The site on methenyltetrahydrofolate cyclohydrolase from Gammaproteobacteria posed a problem of mixed chemistry. Its helices and loops set charged side chains beside nonpolar ones, so a binder had to cover greasy surface without stranding polar groups away from water.

The target sequence was: MDWHGIQKEVRYLHRELWRKRHSLCPYAGDNPLRLLEPQTIARVLDVQYQELGNLGEQVFSLRGKKFAVAGLVDRQAGRIAVSDGYSDKVKRFTAGHEFGHWVLHPNEVIHRDRPIDGSWLNMPKPAFEKEADFFSACLLLPDNLLKQHFRVRFQTDSRLVFNETAAFHVCSQRAKELVTAQAGSLERELAVARCRSFGGTHFDSLADTFRVSDTAMARRIKELGLIEWP

The starting nanobody sequence was: EVQLVESGGGQVETGGSLRLSCQASGSTSDISYEAWFRQRPGKEREFVATIRSYSGRTTYGSSVKGRFTISRDNAKSTVYLQMNSLKPEDTAVYYCYALAQLKHSWGQGTQVTVSS

Co-folded model of the target and the binder:
């Protein structure tokens, strides 16, 4: 897997979005999260982006569930499309996944995908699909921005030490379950991703602020090592 | 900026071999991957092979898999395409490609002709 190369391409994309922010998104102000819209990203990549009601009749099967086509890369037409039949969070992550194919996978001339919400990141799949997922996660969940929002909410300079006090503030009803959660599970990260209050302050959850699924946010939190296990 | 120069094209009989080279210059440390594409007469440009800069992972088009090998010499900033068991349908202009800092760079192309 080419994780370093993928991160480098995403950082260049973030830098271009920021540099061109006033022409790309004049109403964004200085809020970098507002630049992470599929239409805006597509303009930097010089690719057409469309949200459409029907992308084709192919059906995907995954763990007994069936899905219609939710994302499309078409290099001959110079376009990327996503189905408008899914939630904002799914459309955004699916679009990021297709941008990943666009940037990283020149051999995928016409490529179709199921809906991608970031909850399936550890599922068995071809390496190039994992690369596109990672591209989307890095794109929509920039490490510096996520760390900034995390540290303000959880009142820390670095990591959240997930002791009994932290568990109580994150989720009082499940504090004991979270403290005793199995090492390697996603339980603590999910609780943090959904968390709407800590230490007497109230805020939008990290998942809602970045407009990704709880699981996509939880996996990103775990990937960045933002929670320390006692 | 990355500039790409291909070489090694020519004429060869069916079943023969050729090795293409692509020399990169400029900001070569910014390359994420390099690839070969080809354009057969009257056809759209099509993917042949790619190699990723950091992992060295390779991927091939289905029509060339098992016959062509892409490799890289980092010291020379050069990517190679070893083409074995050539067929008349491999006749094309072969283009080197690189992605660096979201910018696409193309070589000028080198002609490969495979005779019956």
């Amino acid at each position: 897997m080419d994780w370093h190369g993928i991160q480098k391409e995403v950082r260049y994309l973030h830098r271009e979005l920021w540099r061109k922010r006033h022409s790309l998104c004049p109403y964004a102000g200085d809020n970098p999260l507002r630049l992470l819209e599929p239409q805006t990203i597509a303009r930097v990549l010089d690719v057409q982006y469309q949200e459409l009601g029907n992308l084709g009749e192919q059906v995907f099967s995954l763990r007994g569930k069936k899905f219609a086509v939710a994302g499309l890369v078409d290099r001959q037409a110079g376009r990327i499309a996503v189905s408008d039949g899914y939630s904002d969070k799914v459309k955004r992550f699916t679009a990021g996944h297709e941008f990943g194919h666009w940037v990283l996978h020149p051999n995928e001339v016409i490529h179709r995908d199921r809906p991608i919400d970031g909850s399936w990141l550890n599922m068995p799949k071809p390496a190039f699909e994992k690369e596109a997922d990672f591209f989307s996660a890095c794109l929509l969940l920039p490490d510096n921005l996520l760390k900034q929002h995390f540290r303000v909410r959880f009142q820390t300079d670095s990591r959240l030490v997930f002791n009994e006090t932290a568990a109580f503030h994150v989720c009082s009803q499940r504090a004991k379950e979270l403290v005793t959660a199995q090492a390697g599970s996603l339980e603590r990260e999910l609780a943090v991703a959904r968390c709407r209050s800590f230490g007497g302050t109230h805020f939008d959850s990290l998942a809602d602020t970045f407009r990704v699924s709880d699981t996509a946010m939880a996996r990103r939190i775990k990937e960045l090592g933002l929670i320390e296990w006692p | 900026e990355v500039q790409l120069v291909e070489s090694g094209g020519g004429q060869v009989e069916t079943g023969g071999s050729l090795r293409l080279s692509c020399q990169a210059s400029g900001s070569t440390s910014d390359i994420s991957y390099e690839a070969w594409f080809r354009q057969r007469p009257g056809k759209e440009r099509e993917f042949v092979a790619t190699i990723r800069s950091y992992s060295g992972r390779t991927t091939y088009g289905s029509s060339v898999k098992g016959r062509f090998t892409i490799s890289r010499d980092n010291a020379k900033s050069t990517v190679y395409l070893q083409m074995n068991s050539l067929k008349p349908e491999d006749t094309a202009v072969y283009y080197c490609y690189a992605l660096a800092q979201l910018k696409h760079s193309w070589g000028q192309g080198t002609q490969v002709t495979v005779s019956s």

All structures and binding effects here came from computation rather than experiment. Residues were numbered sequentially along each chain, not by an antibody convention. Every change was made in the binder, starting from the best design so far, the incumbent.

## Step 1: Tyr33 and Gln101

With p.Tyr33Asn and p.Gln101Ala, the binder ended up with far better predicted binding and became the incumbent. In CDR1, Tyr33 had hydrogen-bonded to the target's Val103 backbone and lain against Leu104 and Pro106, whereas Asn33 found no steady partner. In CDR3, Ala101 preserved the contact with target Tyr12 and added a backbone hydrogen bond to Glu9. Smaller side chains perhaps let the loops settle, but neither change could be credited alone.

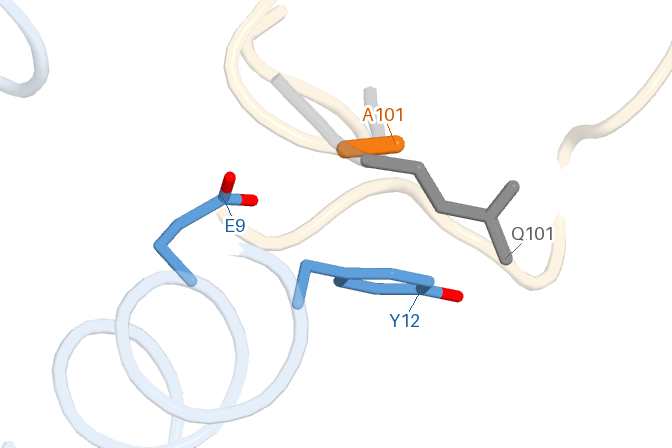
The p.Gln101Ala change beside target Glu9 and Tyr12, with the old side chain gray, the new one orange and target residues blue. The close-ups each come from a single predicted structure, whose polar contacts are dashed; the description keeps to bonds found in a majority of the models.

## Step 2: Asp30

My guess from the modelling was that p.Asp30Trp greatly weakened binding, so the incumbent stayed. Asp30 had only grazed target Lys8 and Glu9. The tryptophan rested on Lys8, but binder Tyr54 lost a backbone hydrogen bond to target Asp2. This small exchange did not readily explain so large a decline.

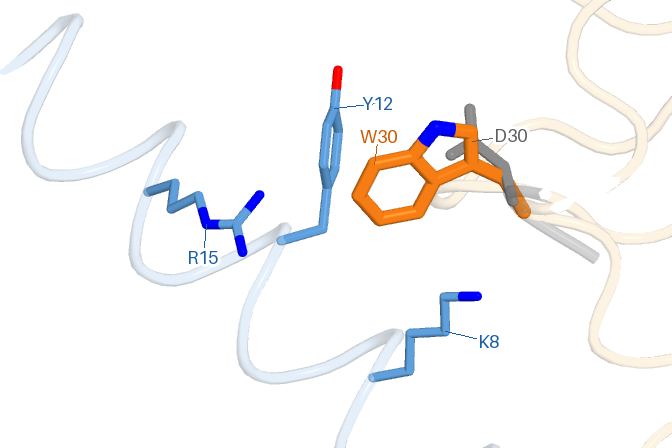
The p.Asp30Trp change near target Lys8, Tyr12 and Arg15.

## Step 3: His104

Predicted binding strength for the p.His104Ile variant seemed higher than the incumbent's, and the change was kept. The histidine had touched target Pro106 and hydrogen-bonded to the backbone of Trp102 and Val103; isoleucine simply leaned on Trp102. The pose shifted, bringing binder Asn33 and Phe47 onto target Pro106 and giving Asn33 a hydrogen bond to the target's Leu104 backbone. The benefit may have come from this reseating.

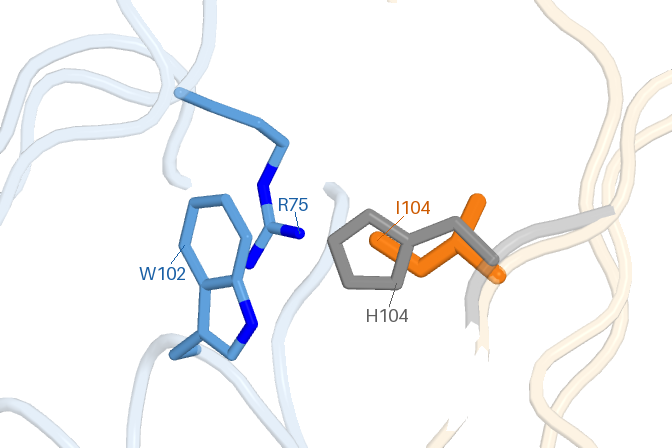
The p.His104Ile change near target Arg75 and Trp102, with the old binder laid onto the new pose.

## Step 4: Arg52 and Lys103

Together, p.Arg52Asn and p.Lys103Leu were predicted to render the binder far less potent at binding, and were dropped. Arg52 had formed salt bridges with target Asp2 and Glu9, and Lys103 a hydrogen bond to the target's Val44 backbone. The variant could not be placed reliably, plausibly because neither neutral replacement could supply those links.

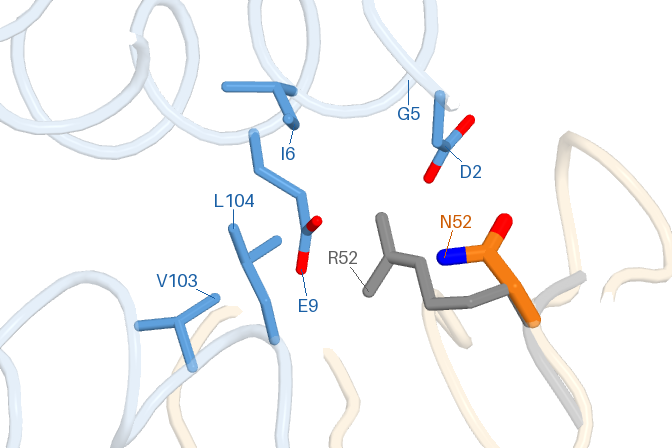
The p.Arg52Asn change, overlaid on the earlier pose, near target Asp2 and Glu9.

## Step 5: Thr50

As for p.Thr50Asp, the binder ended up binding far worse in the model, and threonine stayed. Both side chains met target Pro106, but burying a carboxylate against that nonpolar ring was probably costly. Binder Asn33 also lost its hydrogen bond to target Leu104.

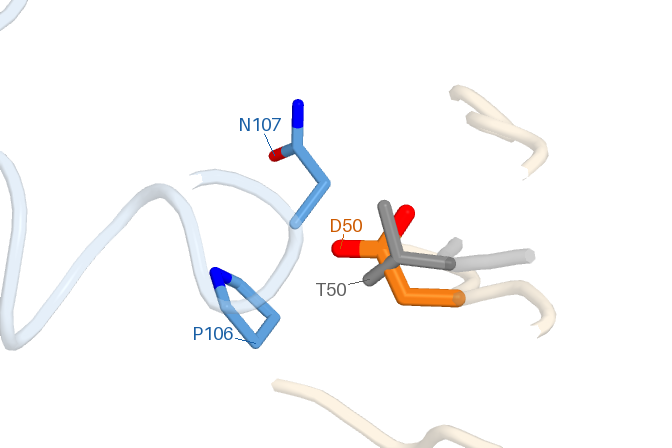
The p.Thr50Asp change beside target Pro106 and Asn107.

## Step 6: Ser32 and Leu102

My reading of the prediction was that p.Ser32Tyr with p.Leu102Lys sharply weakened binding; neither was kept. Ser32 had hydrogen-bonded to target Glu9, while binder Leu102 had nestled among target Tyr12, Leu13, Leu45 and Val103. No trustworthy pose emerged. A charge in that hydrophobic patch, or crowding by the tyrosine, could have been responsible.

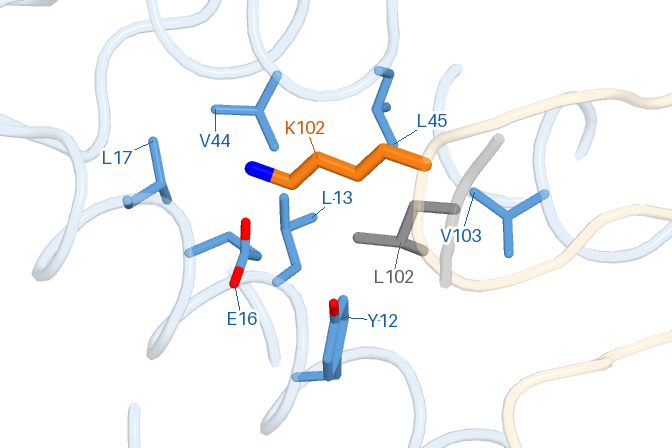
The p.Leu102Lys change, overlaid on the earlier pose, among target Tyr12, Leu13, Leu45 and Val103.

## Step 7: Thr50 and Arg52

Computed binding for the variant with p.Thr50Trp and p.Arg52Tyr seemed far weaker than for the incumbent, which remained. Its placement was too uncertain to assign contacts. Tyrosine could not reproduce the salt bridges to target Asp2 and Glu9, and tryptophan may have overfilled the threonine's space against target Pro106.

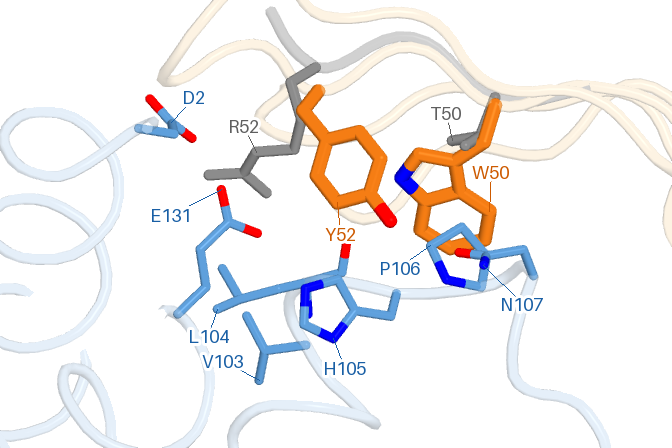
The p.Thr50Trp and p.Arg52Tyr changes, overlaid on the earlier pose, near target Asp2, Pro106 and Asn107.

## Step 8: Ala35 and Arg52

The pair p.Ala35Val and p.Arg52Ile was expected to make the binder much less potent at binding, and was discarded. Ala35 had merely brushed target Pro106, whereas Arg52 had paired with two target carboxylates. Again no dependable pose was found. Loss of arginine was the common thread with steps 4 and 7, although it was never tested alone.

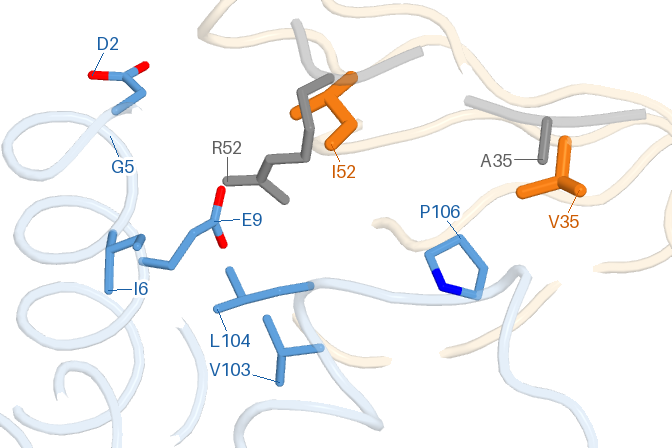
The p.Ala35Val and p.Arg52Ile changes near target Asp2, Glu9 and Pro106.

## Step 9: Asp30 and Ile104

With p.Asp30Trp and p.Ile104Trp, the binder ended up with better predicted binding, and both were carried forward. Asp30 had lacked a steady contact, but Trp30 spread across target Lys8, Glu9 and Tyr12. Binder Trp104 retained the contact with target Trp102, hydrogen-bonded to its backbone and reached Pro106; an indole offers both a broad face and a hydrogen-bond donor. Since p.Asp30Trp alone had fared badly in step 2, either the shifted pose now suited it or its partner outweighed its cost.

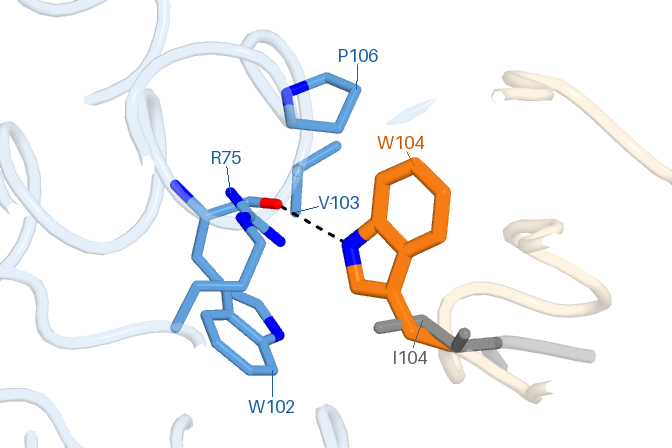
The p.Ile104Trp change beside target Arg75, Trp102, Val103 and Pro106.

## Step 10: Tyr97 and Leu102

My guess from the computation was that p.Tyr97Leu with p.Leu102Ile greatly weakened binding, so the incumbent stood. Tyr97 had hydrogen-bonded to target Arg75 and lain against it and Pro106; leucine held neither. Ile102 kept its predecessor's contacts and added others, which cast suspicion on the missing tyrosine, though binder Asn33 also lost both its bonds to the target backbone.

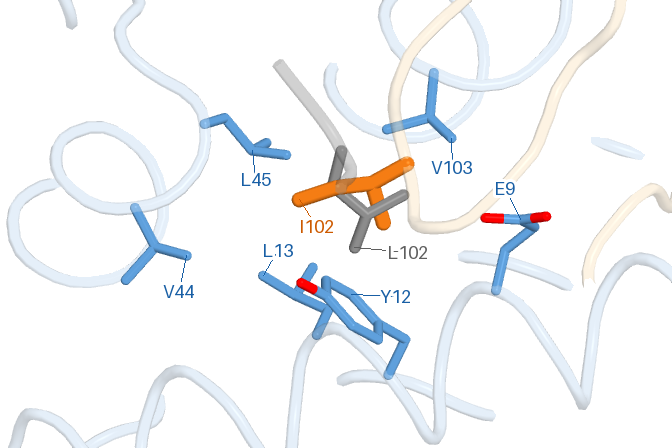
The p.Leu102Ile change among target Glu9, Tyr12, Leu13, Leu45 and Val103.

## Step 11: Ser29 and Trp104

Modelled binding strength with p.Ser29Phe and p.Trp104Gln seemed lower than the incumbent's, and both were set aside. Ser29 had made no lasting contact, and phenylalanine only skimmed target Tyr12. Gln104 still touched target Trp102 and gained a hydrogen bond to Arg75, but gave up Pro106 and the backbone bond, apparently a poor trade.

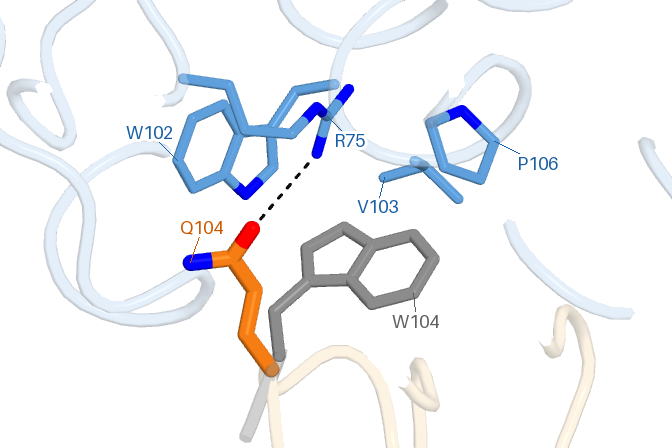
The p.Trp104Gln change near target Arg75, Trp102 and Pro106.

## Step 12: Tyr54

The change p.Tyr54Thr was predicted to leave the binder about equally potent at binding, and the incumbent was retained. The tyrosine had covered target Gly5 and Lys8. Threonine kept Gly5 and hydrogen-bonded to target Asp2, which perhaps offset the lost packing.

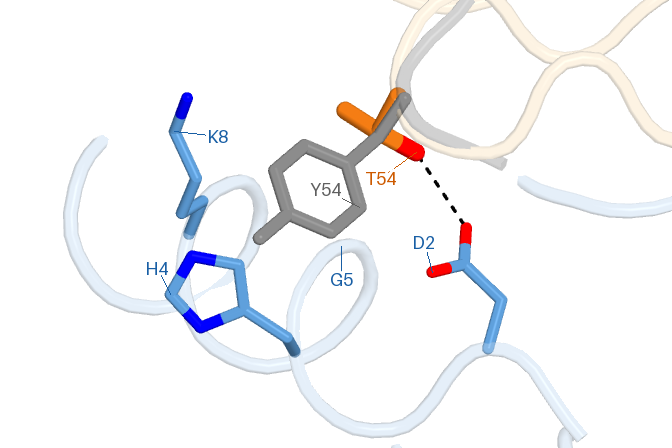
The p.Tyr54Thr change beside target Asp2, His4, Gly5 and Lys8.

## Step 13: Ser32 and Asn33

As for p.Ser32His with p.Asn33Gln, predicted binding ended up worse, and neither was adopted. His32 bonded to target Glu9 as serine had. Gln33 held the target's Leu104 backbone and touched Pro106 but released Val103, while binder Arg52 exchanged target Glu9 for Glu131. The larger side chains may have disturbed a closely fitted polar network.

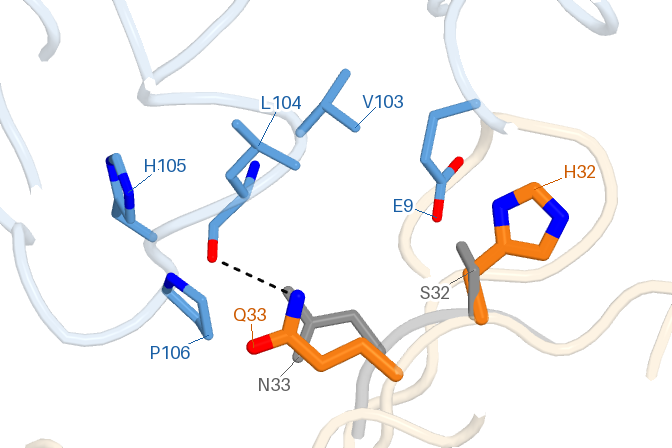
The p.Ser32His and p.Asn33Gln changes near target Glu9, Val103, Leu104 and Pro106.

## Step 14: Leu99 and Trp104

My reading of the model was that p.Leu99Arg with p.Trp104His severely weakened binding, so both were rejected. Arg99 met target Val103 as leucine had, but brought a charge to nonpolar surface. His104 scarcely reached target Trp102 and lacked the indole's backbone bond and Pro106 contact. Either could have contributed.

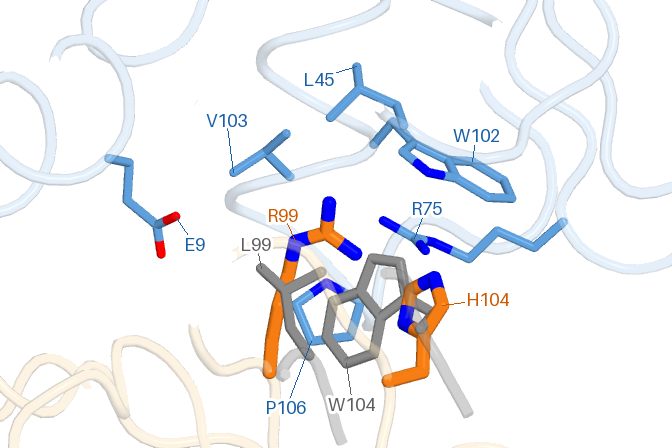
The p.Leu99Arg and p.Trp104His changes near target Trp102, Val103 and Pro106.

## Step 15: Trp104

Predicted binding strength for p.Trp104Gln alone seemed lower than the incumbent's, so tryptophan stayed. Glutamine again bonded to target Arg75 while losing Pro106 and the bond to the Trp102 backbone. This isolated the tryptophan's advantage and suggested that its removal could account for step 11.

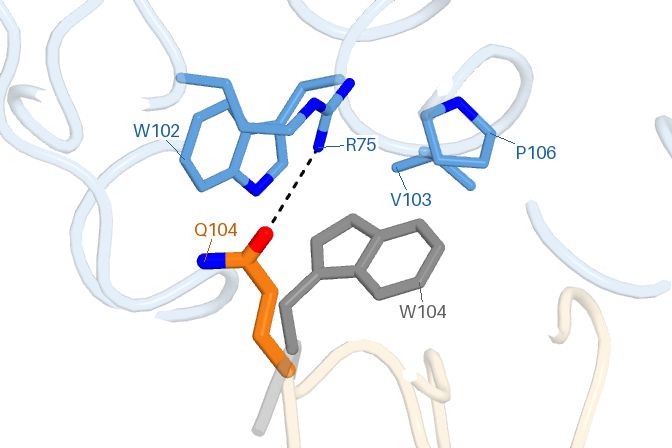
The p.Trp104Gln change beside target Arg75, Trp102, Val103 and Pro106.

## Step 16: Tyr97 and Leu99

Together, p.Tyr97Arg and p.Leu99Phe were expected to render the binder less potent at binding, and were not kept. Arg97 put a positive charge near target Arg75, probably replacing the tyrosine's hydrogen bond with repulsion. Phe99 maintained contact with target Val103 and reached Glu9, against which binder Trp30 and Ser32 no longer packed.

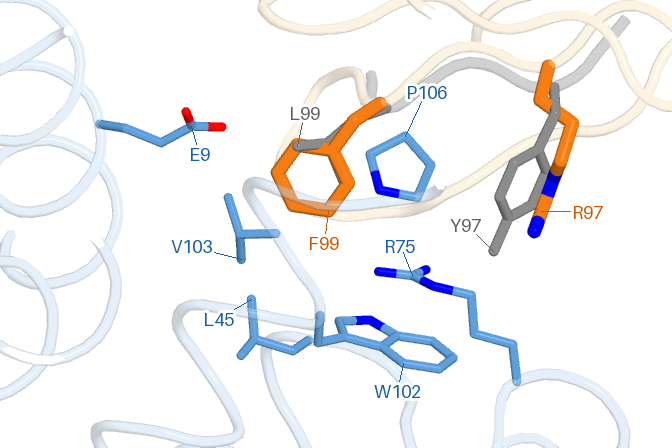
The p.Tyr97Arg and p.Leu99Phe changes near target Glu9, Arg75 and Val103.

## What the predictions favored

The best design arose at step 9 and carried p.Asp30Trp, p.Tyr33Asn, p.Gln101Ala and p.His104Trp. It had a confidently modelled interface and was predicted to bind far better than the starting nanobody.

Its sequence was: EVQLVESGGGQVETGGSLRLSCQASGSTSWISNEAWFRQRPGKEREFVATIRSYSGRTTYGSSVKGRFTISRDNAKSTVYLQMNSLKPEDTAVYYCYALAALKWSWGQGTQVTVSS

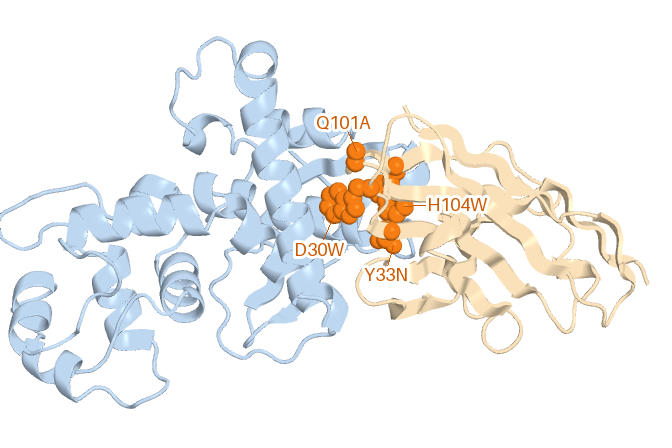
The whole final complex, with the target pale blue, the binder pale orange and side chains differing from the start as orange spheres.

The predictions favored uncharged cover for two nonpolar patches. Binder Ala35, Phe37, Phe47, Thr50, Tyr97 and Trp104 surrounded target Pro106, with the last two combining aromatic packing and hydrogen bonding. Binder Trp30, Ala101 and Leu102 gathered on target Tyr12, while binder Leu99 covered nearby target Val103.

On the polar side, they favored arginine at binder position 52, facing target Asp2 and Glu9, and compact hydrogen-bonding residues at 32 and 33. Position 54 accepted either tyrosine or threonine. Although much of the evidence came from paired changes, the predictions argued against new charges at binder positions 50, 97, 99 and 102, extra bulk at 32 and 33, and giving up Arg52, Tyr97 or Trp104.